The chemical problem at this site is that exposed strands present two different things to a binder: backbone groups that need hydrogen-bond partners, and hydrophobic side chains, many of them aromatic, that need covering. The target is an endonuclease/exonuclease/phosphatase domain-containing protein from Acereae, possibly just one domain of it, and the starting design is a 65-residue minibinder.

Target sequence: MKTLVWNVRGFGNTRAFQVLLRLKQKHNPDLLFLVETKTDHVHMENVRVKLGFVSTLVVDSIERNGGLCLFWSSQVDINLFSFSQYHIDIQVSSHRDLLWRFTRFLWSSGGGSTASWIDIVTST

Starting binder sequence: SSQEVYNEAYSLIYEIPETEELLKGASGKDKKKYKKRIKQLEKRLAELSELLKIMNPEFEVISIN

Computed backbone of the complex, before any changes:
Amino acid sequence: MKTLVWNVRGFGNTRAFQVLLRLKQKHNPDLLFLVETKTDHVHMENVRVKLGFVSTLVVDSIERNGGLCLFWSSQVDINLFSFSQYHIDIQVSSHRDLLWRFTRFLWSSGGGSTASWIDIVTST
Amino acid sequence: SSQEVYNEAYSLIYEIPETEELLKGASGKDKKKYKKRIKQLEKRLAELSELLKIMNPEFEVISIN
Repeated sequence: MKTLVWNVRGFGNTRAFQVLLRLKQKHNPDLLFLVETKTDHVHMENVRVKLGFVSTLVVDSIERNGGLCLFWSSQVDINLFSFSQYHIDIQVSSHRDLLWRFTRFLWSSGGGSTASWIDIVTST
Repeated sequence: SSQEVYNEAYSLIYEIPETEELLKGASGKDKKKYKKRIKQLEKRLAELSELLKIMNPEFEVISIN
């Protein structure tokens, strides 16, 4: 199971898609998670099609702030438990009968001066 | 077990915001108590997150930038 995470910092730059395409080709991930997309589900659906992913989950940005996007391949199935601007909580299944619970959330420690993503994962 | 470690970490994801709400309503020495508790919980969550990565190496996460 391979998950690629990228802070894209907006799709306002025409080079962002070309970088994303090269990253997908280089890593061939099962899951692709984008943060700070600064756009909406309509735009990200077009990106999904161009990249050749079978599915997406999008959290729209608010006033061009934030925005999350999860893409996944046909090699896995996703069951969504919850999501927000700050987290995604999913179950991931593969055809090897491996079942994963994966939670990814944005954490701001010490009153919000620094933020980082924290991941927790288990096989089931 | 990995599931037990995950369950503890998952509970901390919710306990920390709950403790932050208690901090907002607190006065005096209770504020100091809740700030200390939040730091302890955050440290524990980070430790459990790292342990889960070690226990589940077949779930690879690659971060760019």

The binder lays two helices over the target's Phe105, Trp107 and Ile120, then runs through a loop into a strand that pairs with target residues Met1 to Val5. Every structure and binding effect here is computed rather than measured, and could be mistaken. Each variant is compared with its parent, the best design up to that point.

The first variant, Glu58 to Gln with Phe59 to Met, is expected to weaken the complex. Gln58 keeps the loop's backbone hydrogen bond to target Met1, and Met59, on the strand, still touches the target's Met1, Trp100, Phe102 and Val121. A flexible thioether may fill that aromatic pocket less well than a ring, though the contacts alone don't explain the loss.

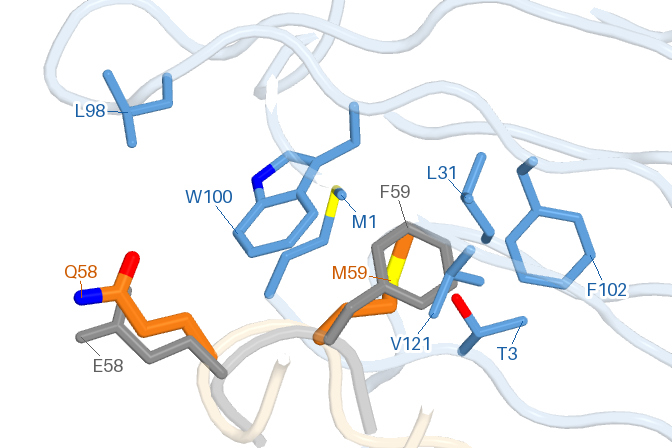
Phe59 to Met and Glu58 to Gln near target Met1, Trp100 and Phe102, with old side chains in gray, new ones in orange and target residues in blue. These views use one predicted model apiece and draw its polar contacts as dashes; the discussion ignores those that don't recur across predictions.

Ile16 to Phe, Pro17 to Leu, Leu52 to Phe and Phe59 to Tyr, against the parent: predicted weaker. Tyr59 adds a hydrogen bond to target Thr3, the new phenylalanines keep their predecessors' partners, and Leu17 makes no lasting contact. However, the start of the first helix loses hydrogen bonds to target Thr103 and Thr122, which may outweigh the gain.

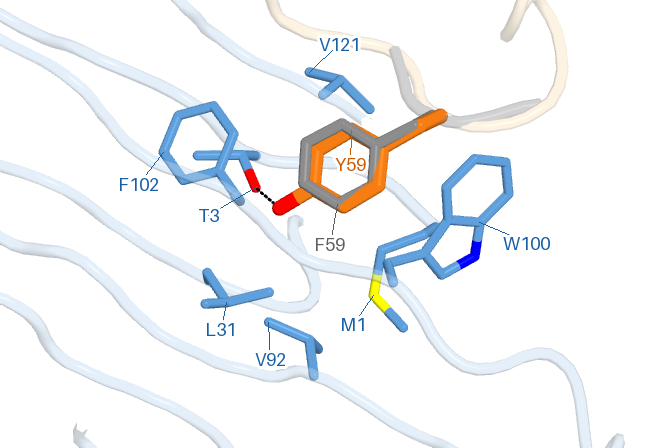
Phe59 to Tyr among target Met1, Thr3, Trp100, Phe102 and Val121.

With Asn56 to Ser, Glu58 to Ile, Phe59 to Val and Ile64 to Val, predicted binding is far worse than the parent's. No reliable bound arrangement emerges. In the parent, Asn56 bonds to the backbone of target Val121 and Ser123, while Phe59 and Ile64 anchor opposite ends of the strand. Shortening these together plausibly removes too much support.

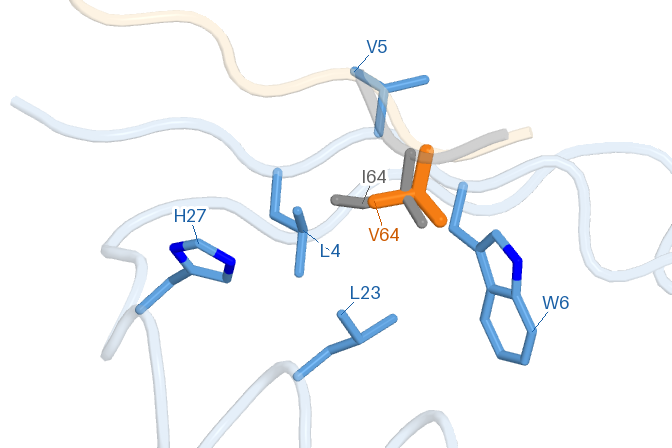
Ile64 to Val beside target Leu4, Trp6 and Leu23.

My summary of the prediction for Ser49 to Arg with Glu60 to Ser: much worse. The binder's placement is again uncertain. Ser49, on the second helix, normally bonds to the backbone of target Asp119, a close approach that may not accommodate arginine. On the strand, Ser60 gives up a carboxylate beside target Lys2.

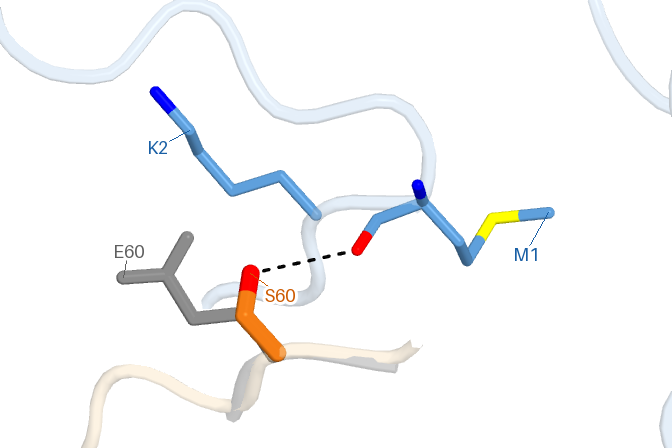
Glu60 to Ser next to target Met1 and Lys2.

For Leu45 to Trp with Glu60 to Phe, computed affinity drops sharply. There is no trustworthy complex to inspect. The parent's Leu45 rests on target Phe105 from the second helix, where an indole could be too bulky, and Phe60 offers no charge to target Lys2. Either might be responsible.

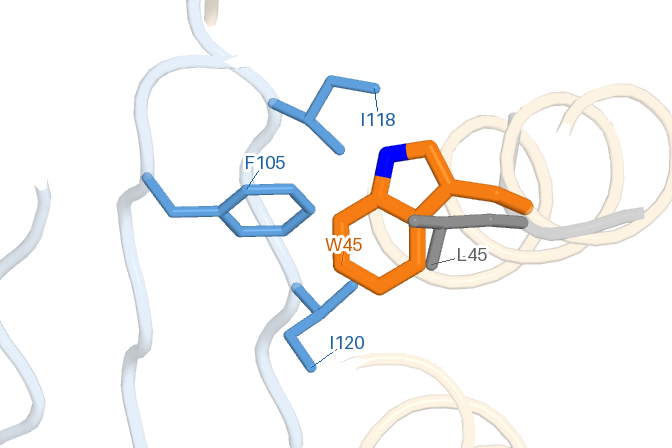
Leu45 to Trp, overlaid on the parent's pose, near target Phe105, Ile118 and Ile120.

Now take Tyr6 to Phe, Asn56 to Gln, Glu60 to Tyr and Ile62 to Tyr. They are predicted to hurt binding badly, and the model cannot settle where the binder sits. Phe6 lacks the hydroxyl of a residue that bonded to target Arg101 and Thr103, and Gln56 lengthens a loop residue that bonded to target backbone. The strand also acquires large rings facing target Lys2, Leu4 and His27.

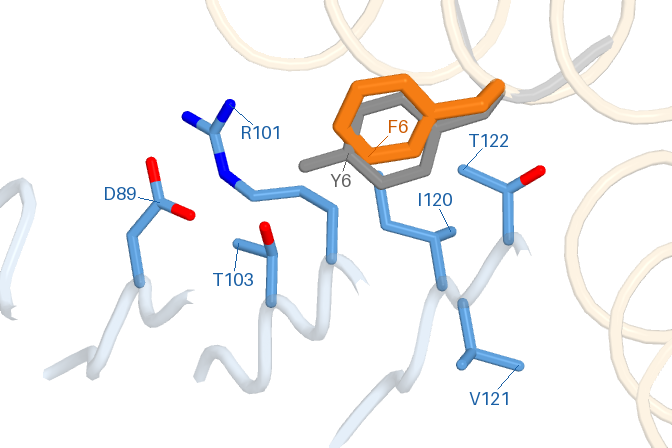
Tyr6 to Phe, overlaid on the parent's pose, near target Arg101, Thr103 and Thr122.

Ser49 to Pro, Glu58 to His, Glu60 to Asp and Ile64 to Thr are together expected to weaken the complex greatly. With no dependable structure, I can only reason from the parent. Proline can distort the second helix, Asp60 keeps the charge but shortens its reach, and Thr64 brings a hydroxyl to the target's hydrophobic Leu4, Trp6 and Leu23.

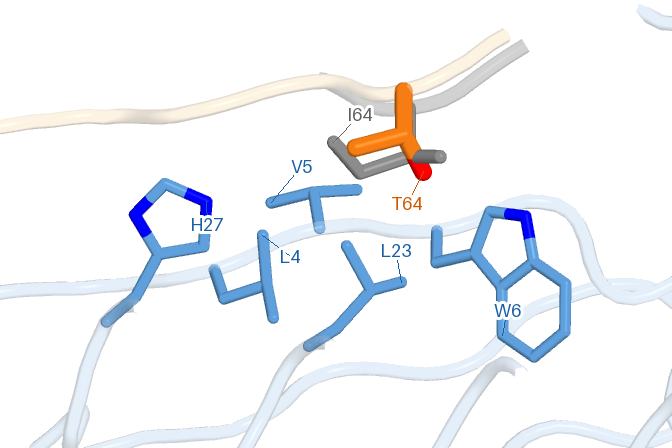
Ile64 to Thr beside target Leu4, Trp6 and Leu23.

Ile13 to Gly plus Glu20 to Val, versus the parent: stronger in the prediction. Both lie on the first helix. Ile13 covered target Phe105 and Ile120, whereas Gly13 only grazes Phe105, and Val20 just brushes target Trp107. The interesting change is next door, where the binder's Tyr10 and Tyr14 now reach target Phe105 and Tyr14 bonds to target His87. Removing bulk may let these rings settle in, although neither mutation is tested alone. This variant becomes the parent.

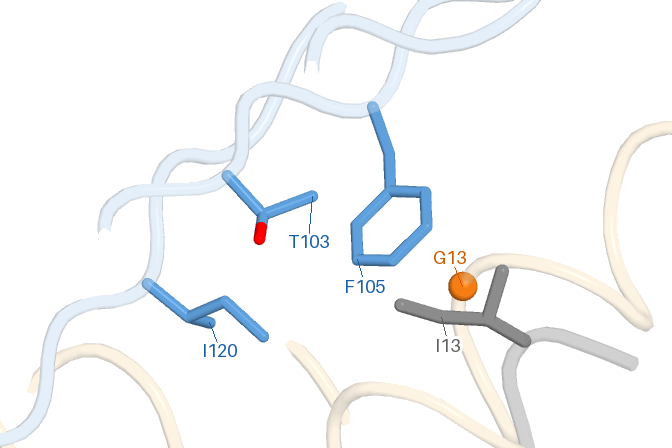
Ile13 to Gly near target Thr103, Phe105 and Ile120.

After Gln3 to Gly, Ala9 to Lys, Pro17 to Glu and Leu52 to Gln, modelled binding falls well below the parent's. Lys9 and Gln52 gain hydrogen bonds to the backbone of target Asp119 and Val121, respectively, but binder Tyr14 and Ser49 lose theirs. Both new polar groups also sit against target Ile120, where shedding water may cost more than the bonds repay.

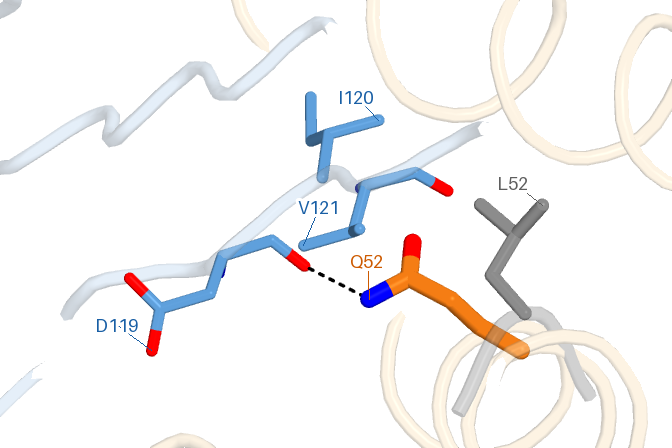
Leu52 to Gln beside target Asp119, Ile120 and Val121.

In a word, the forecast for Ser11 to Pro, Gly13 to Thr, Tyr14 to Phe and Gly25 to Lys is worse. Thr13 leans on target Phe105, but binder Tyr10 leaves that ring, and Phe14 loses the tyrosine's hold on target His87 and Phe105. That fits the idea that the tyrosines need room and Tyr14 needs its hydroxyl. Pro11 and Lys25 stay off the interface, though proline could disturb the helix.

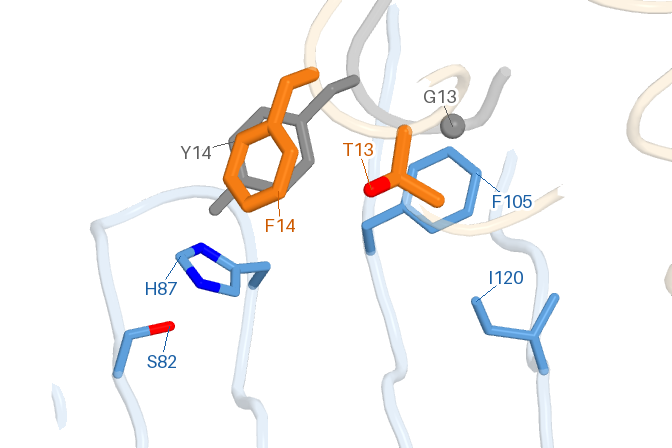
Tyr14 to Phe and Gly13 to Thr near target Ser82, His87 and Phe105.

The variant with Ser2 to Leu, Tyr6 to Pro, Tyr14 to Gln and Phe59 to Ile has much lower predicted affinity. Leu2 loses the hydrogen bond to target Thr122, Pro6 retains only a contact with that threonine, and Gln14 scarcely reaches target Phe105. Ile59 still meets target Trp100 and Val121 but leaves Met1, Thr3, Val92 and Phe102, suggesting it is too small for the pocket.

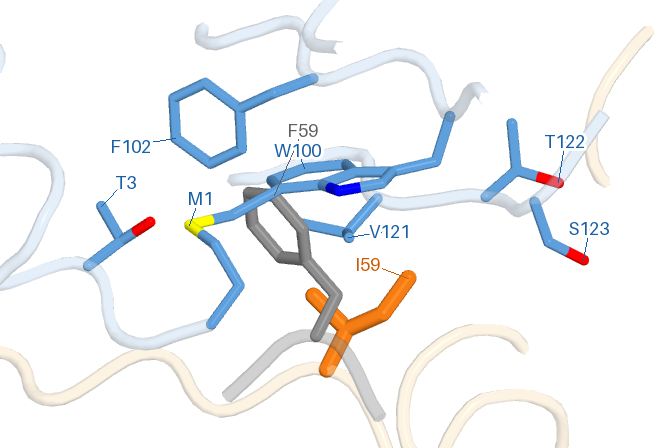
Phe59 to Ile among target Met1, Trp100, Phe102 and Val121.

Consider Tyr14 to Lys, Glu21 to Asn, Leu45 to Lys and Ile64 to Val. The model says they hurt binding severely. Lys14 loses target His87, and Asn21 loses the hydrogen bond to target Tyr86. Lys45 finds the backbone of target Trp117 but brings a charge up against Trp107 and Ile118, which is probably costly. Val64 keeps the same partners with less hydrocarbon.

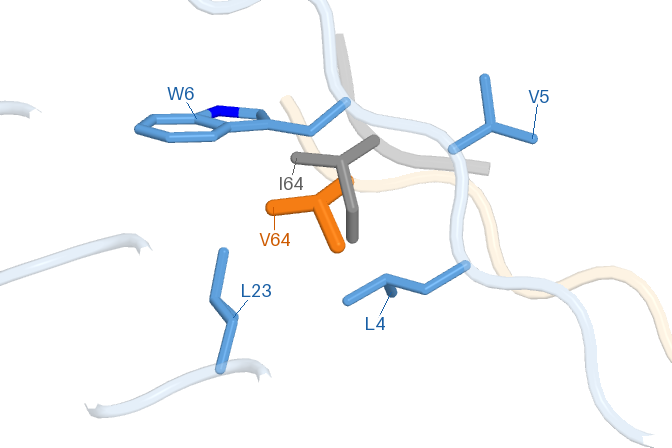
Ile64 to Val against target Leu4, Val5, Trp6 and Leu23.

Ser2 to His with Glu60 to Leu is expected to leave the complex far weaker. His2 gives up the hydrogen bond to target Thr122. Leu60 preserves the backbone pairing with target Met1 and Thr3 and still lies against Lys2, so any cost there probably comes from the side chain, perhaps from lost attraction to that lysine.

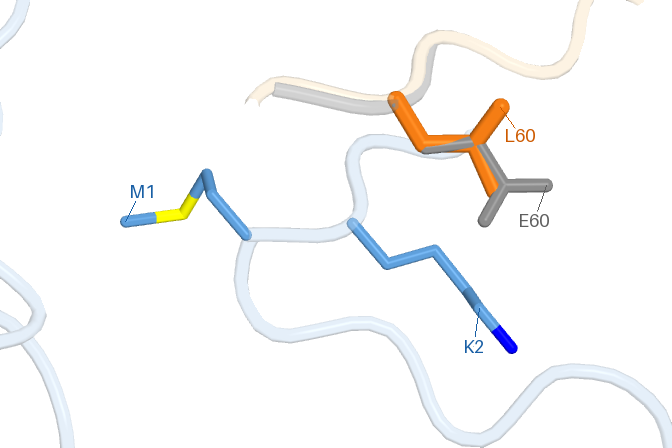
Glu60 to Leu alongside target Met1 and Lys2.

Gln3 to Lys, Pro17 to Met, Glu58 to Gly and Val61 to Ile, compared with the parent: about equivalent by prediction. Met17 extends from target Tyr86 to His87 and Phe105, while Lys3 remains peripheral and Ile61 stays on target Phe102. Gly58 keeps the bond to target Met1, which needs only backbone. The extra contacts bring no clear advantage, and the parent stays.

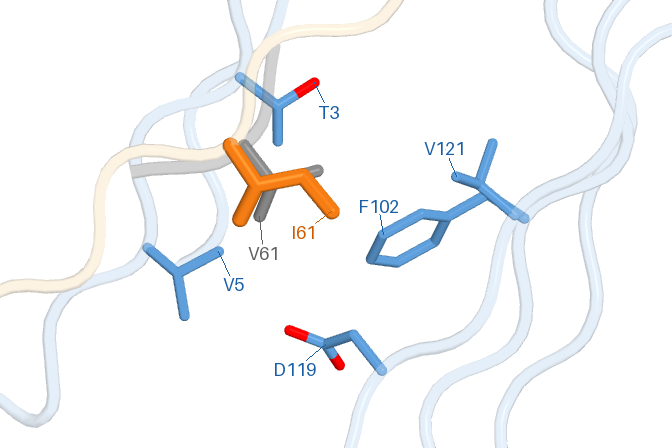
Val61 to Ile near target Thr3, Val5 and Phe102.

With Gln3 to Glu and Pro17 to Val, predicted binding is on par with the parent's. Glu3 makes a backbone hydrogen bond to target Thr122, Val17 rests on target Tyr86 as proline did, and binder Lys24 gains a bond to that tyrosine. These positions seem fairly tolerant, and neither mutation is kept.

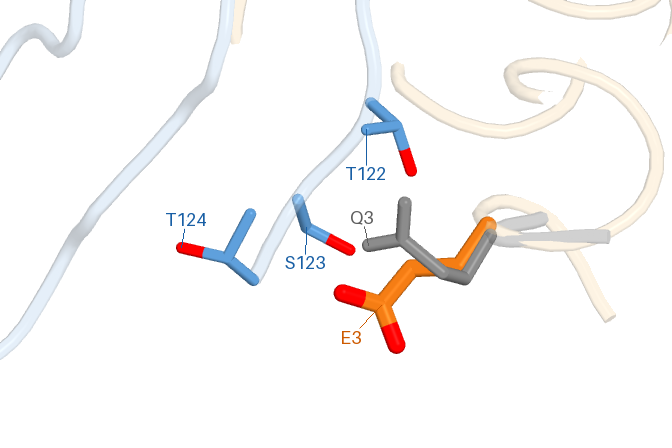
Gln3 to Glu near target Thr122, Ser123 and Thr124.

I'd sum up Glu42 to Met, Leu45 to Phe, Ile62 to Val and Asn65 to Ser as far worse, going by the model. Phe45 touches more of the target, adding Phe105 and Trp107, but Met42 loses a hydrogen bond to target Trp107. Val62 keeps target Leu4 while letting go of Lys2 and His27, and Ser65 remains marginal. Extra aromatic contact apparently cannot offset the other changes.

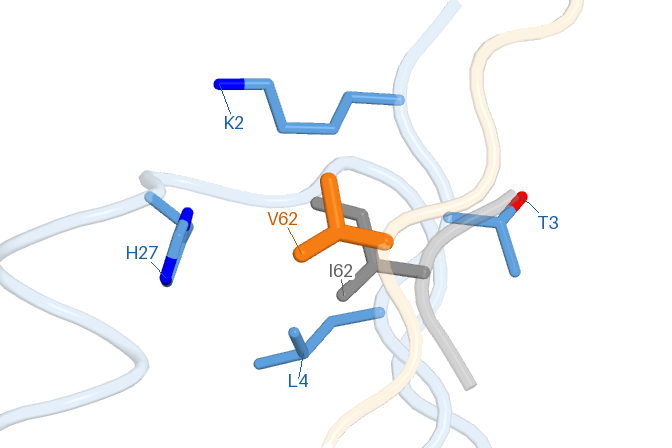
Ile62 to Val beside target Lys2, Leu4 and His27.

With Tyr6 to Glu, Pro17 to Met, Ala46 to Leu and Glu58 to Gly, predicted affinity increases. Glu6 abandons the tyrosine's broad footprint and bonds to target Thr122. Binder Tyr10 then takes over target Arg101 and Thr103, leaving Asp89 and Phe105, while Met17 reaches Phe105 and Leu46 only skims target Ile118. Met17 and Gly58 already appeared in a neutral variant, which hints at Glu6 or Leu46 without isolating either. All four carry forward into the new parent.

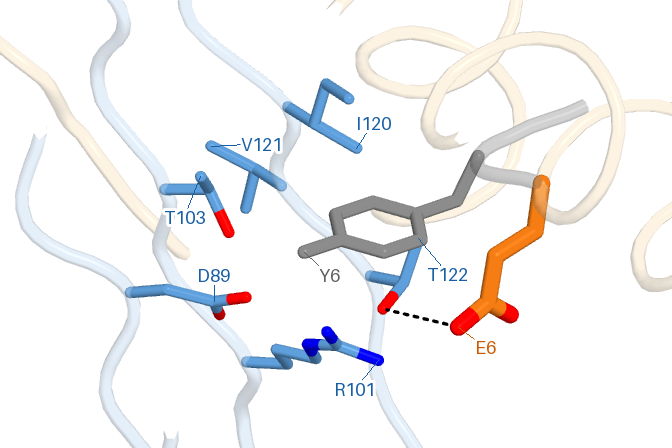
Tyr6 to Glu near target Arg101, Thr103 and Thr122.

Let's look at Leu46 to Val with Glu60 to Met. The pair is predicted to hurt binding a great deal. Val46 actually makes firmer contact with target Ile118, and Met60 keeps the strand pairing, although binder Lys24 comes off target Tyr86. The contacts explain little of so large a loss, so I again suspect the missing carboxylate beside target Lys2.

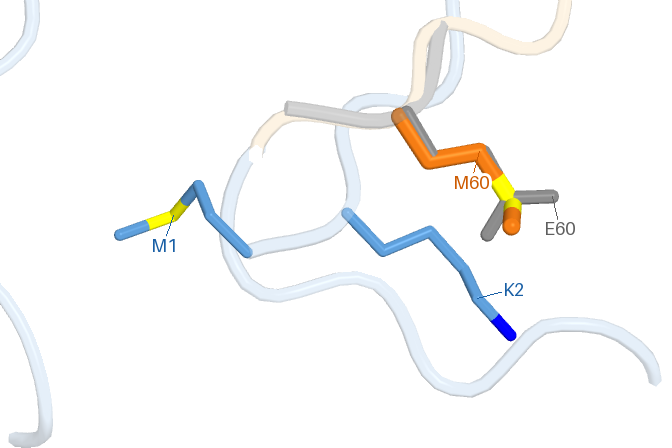
Glu60 to Met next to target Met1 and Lys2.

The best design overall therefore combines Tyr6 to Glu, Ile13 to Gly, Pro17 to Met, Glu20 to Val, Ala46 to Leu and Glu58 to Gly. It is predicted to bind far better than the start, and its interface is modelled with confidence.

Final binder sequence: SSQEVENEAYSLGYEIMETVELLKGASGKDKKKYKKRIKQLEKRLLELSELLKIMNPGFEVISIN

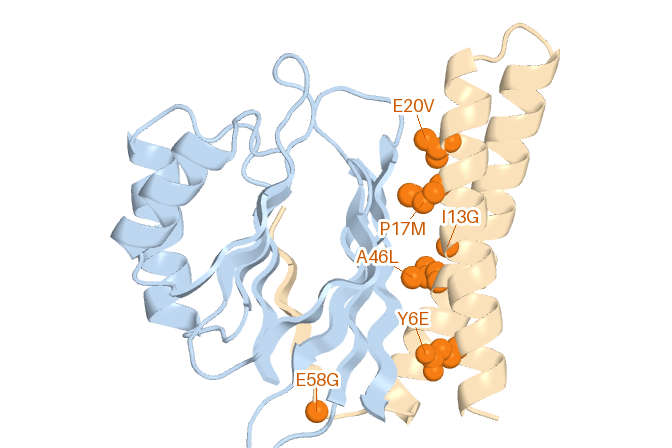
The final complex, with the target in pale blue, the binder in pale orange and side chains that differ from the start as orange spheres.

What the predictions favor for this target is, first, a strand paired with its Met1 to Asn7. On the binder, that means Phe59 in the pocket lined by target Trp100, Phe102 and Val121, with Ile62 and Ile64 covering target Leu4 and its neighbors. It also means Glu60 beside target Lys2: every variant replacing it fares far worse, although none changes it alone.

On the first helix, the predictions favor Tyr10 bonding to target Arg101 and Thr103, and Tyr14 bonding to target Ser82, His87 and Asp89, with Glu6 and Gly13 probably leaving them room. Binder Ile16, Met17 and Val20 supply nonpolar cover for target Tyr86, Phe105 and Trp107. Further along, Leu45 suits target Ile118 and Ile120, and small polar Ser49 and Asn56 meet the target's backbone.

The changes to avoid, as judged from combined mutations, are shrinking the strand's hydrophobic anchors, replacing Glu60 or Tyr14, enlarging Leu45, and pressing polar groups against the hydrophobic patch. An added contact is no guarantee of better predicted binding if established ones are displaced.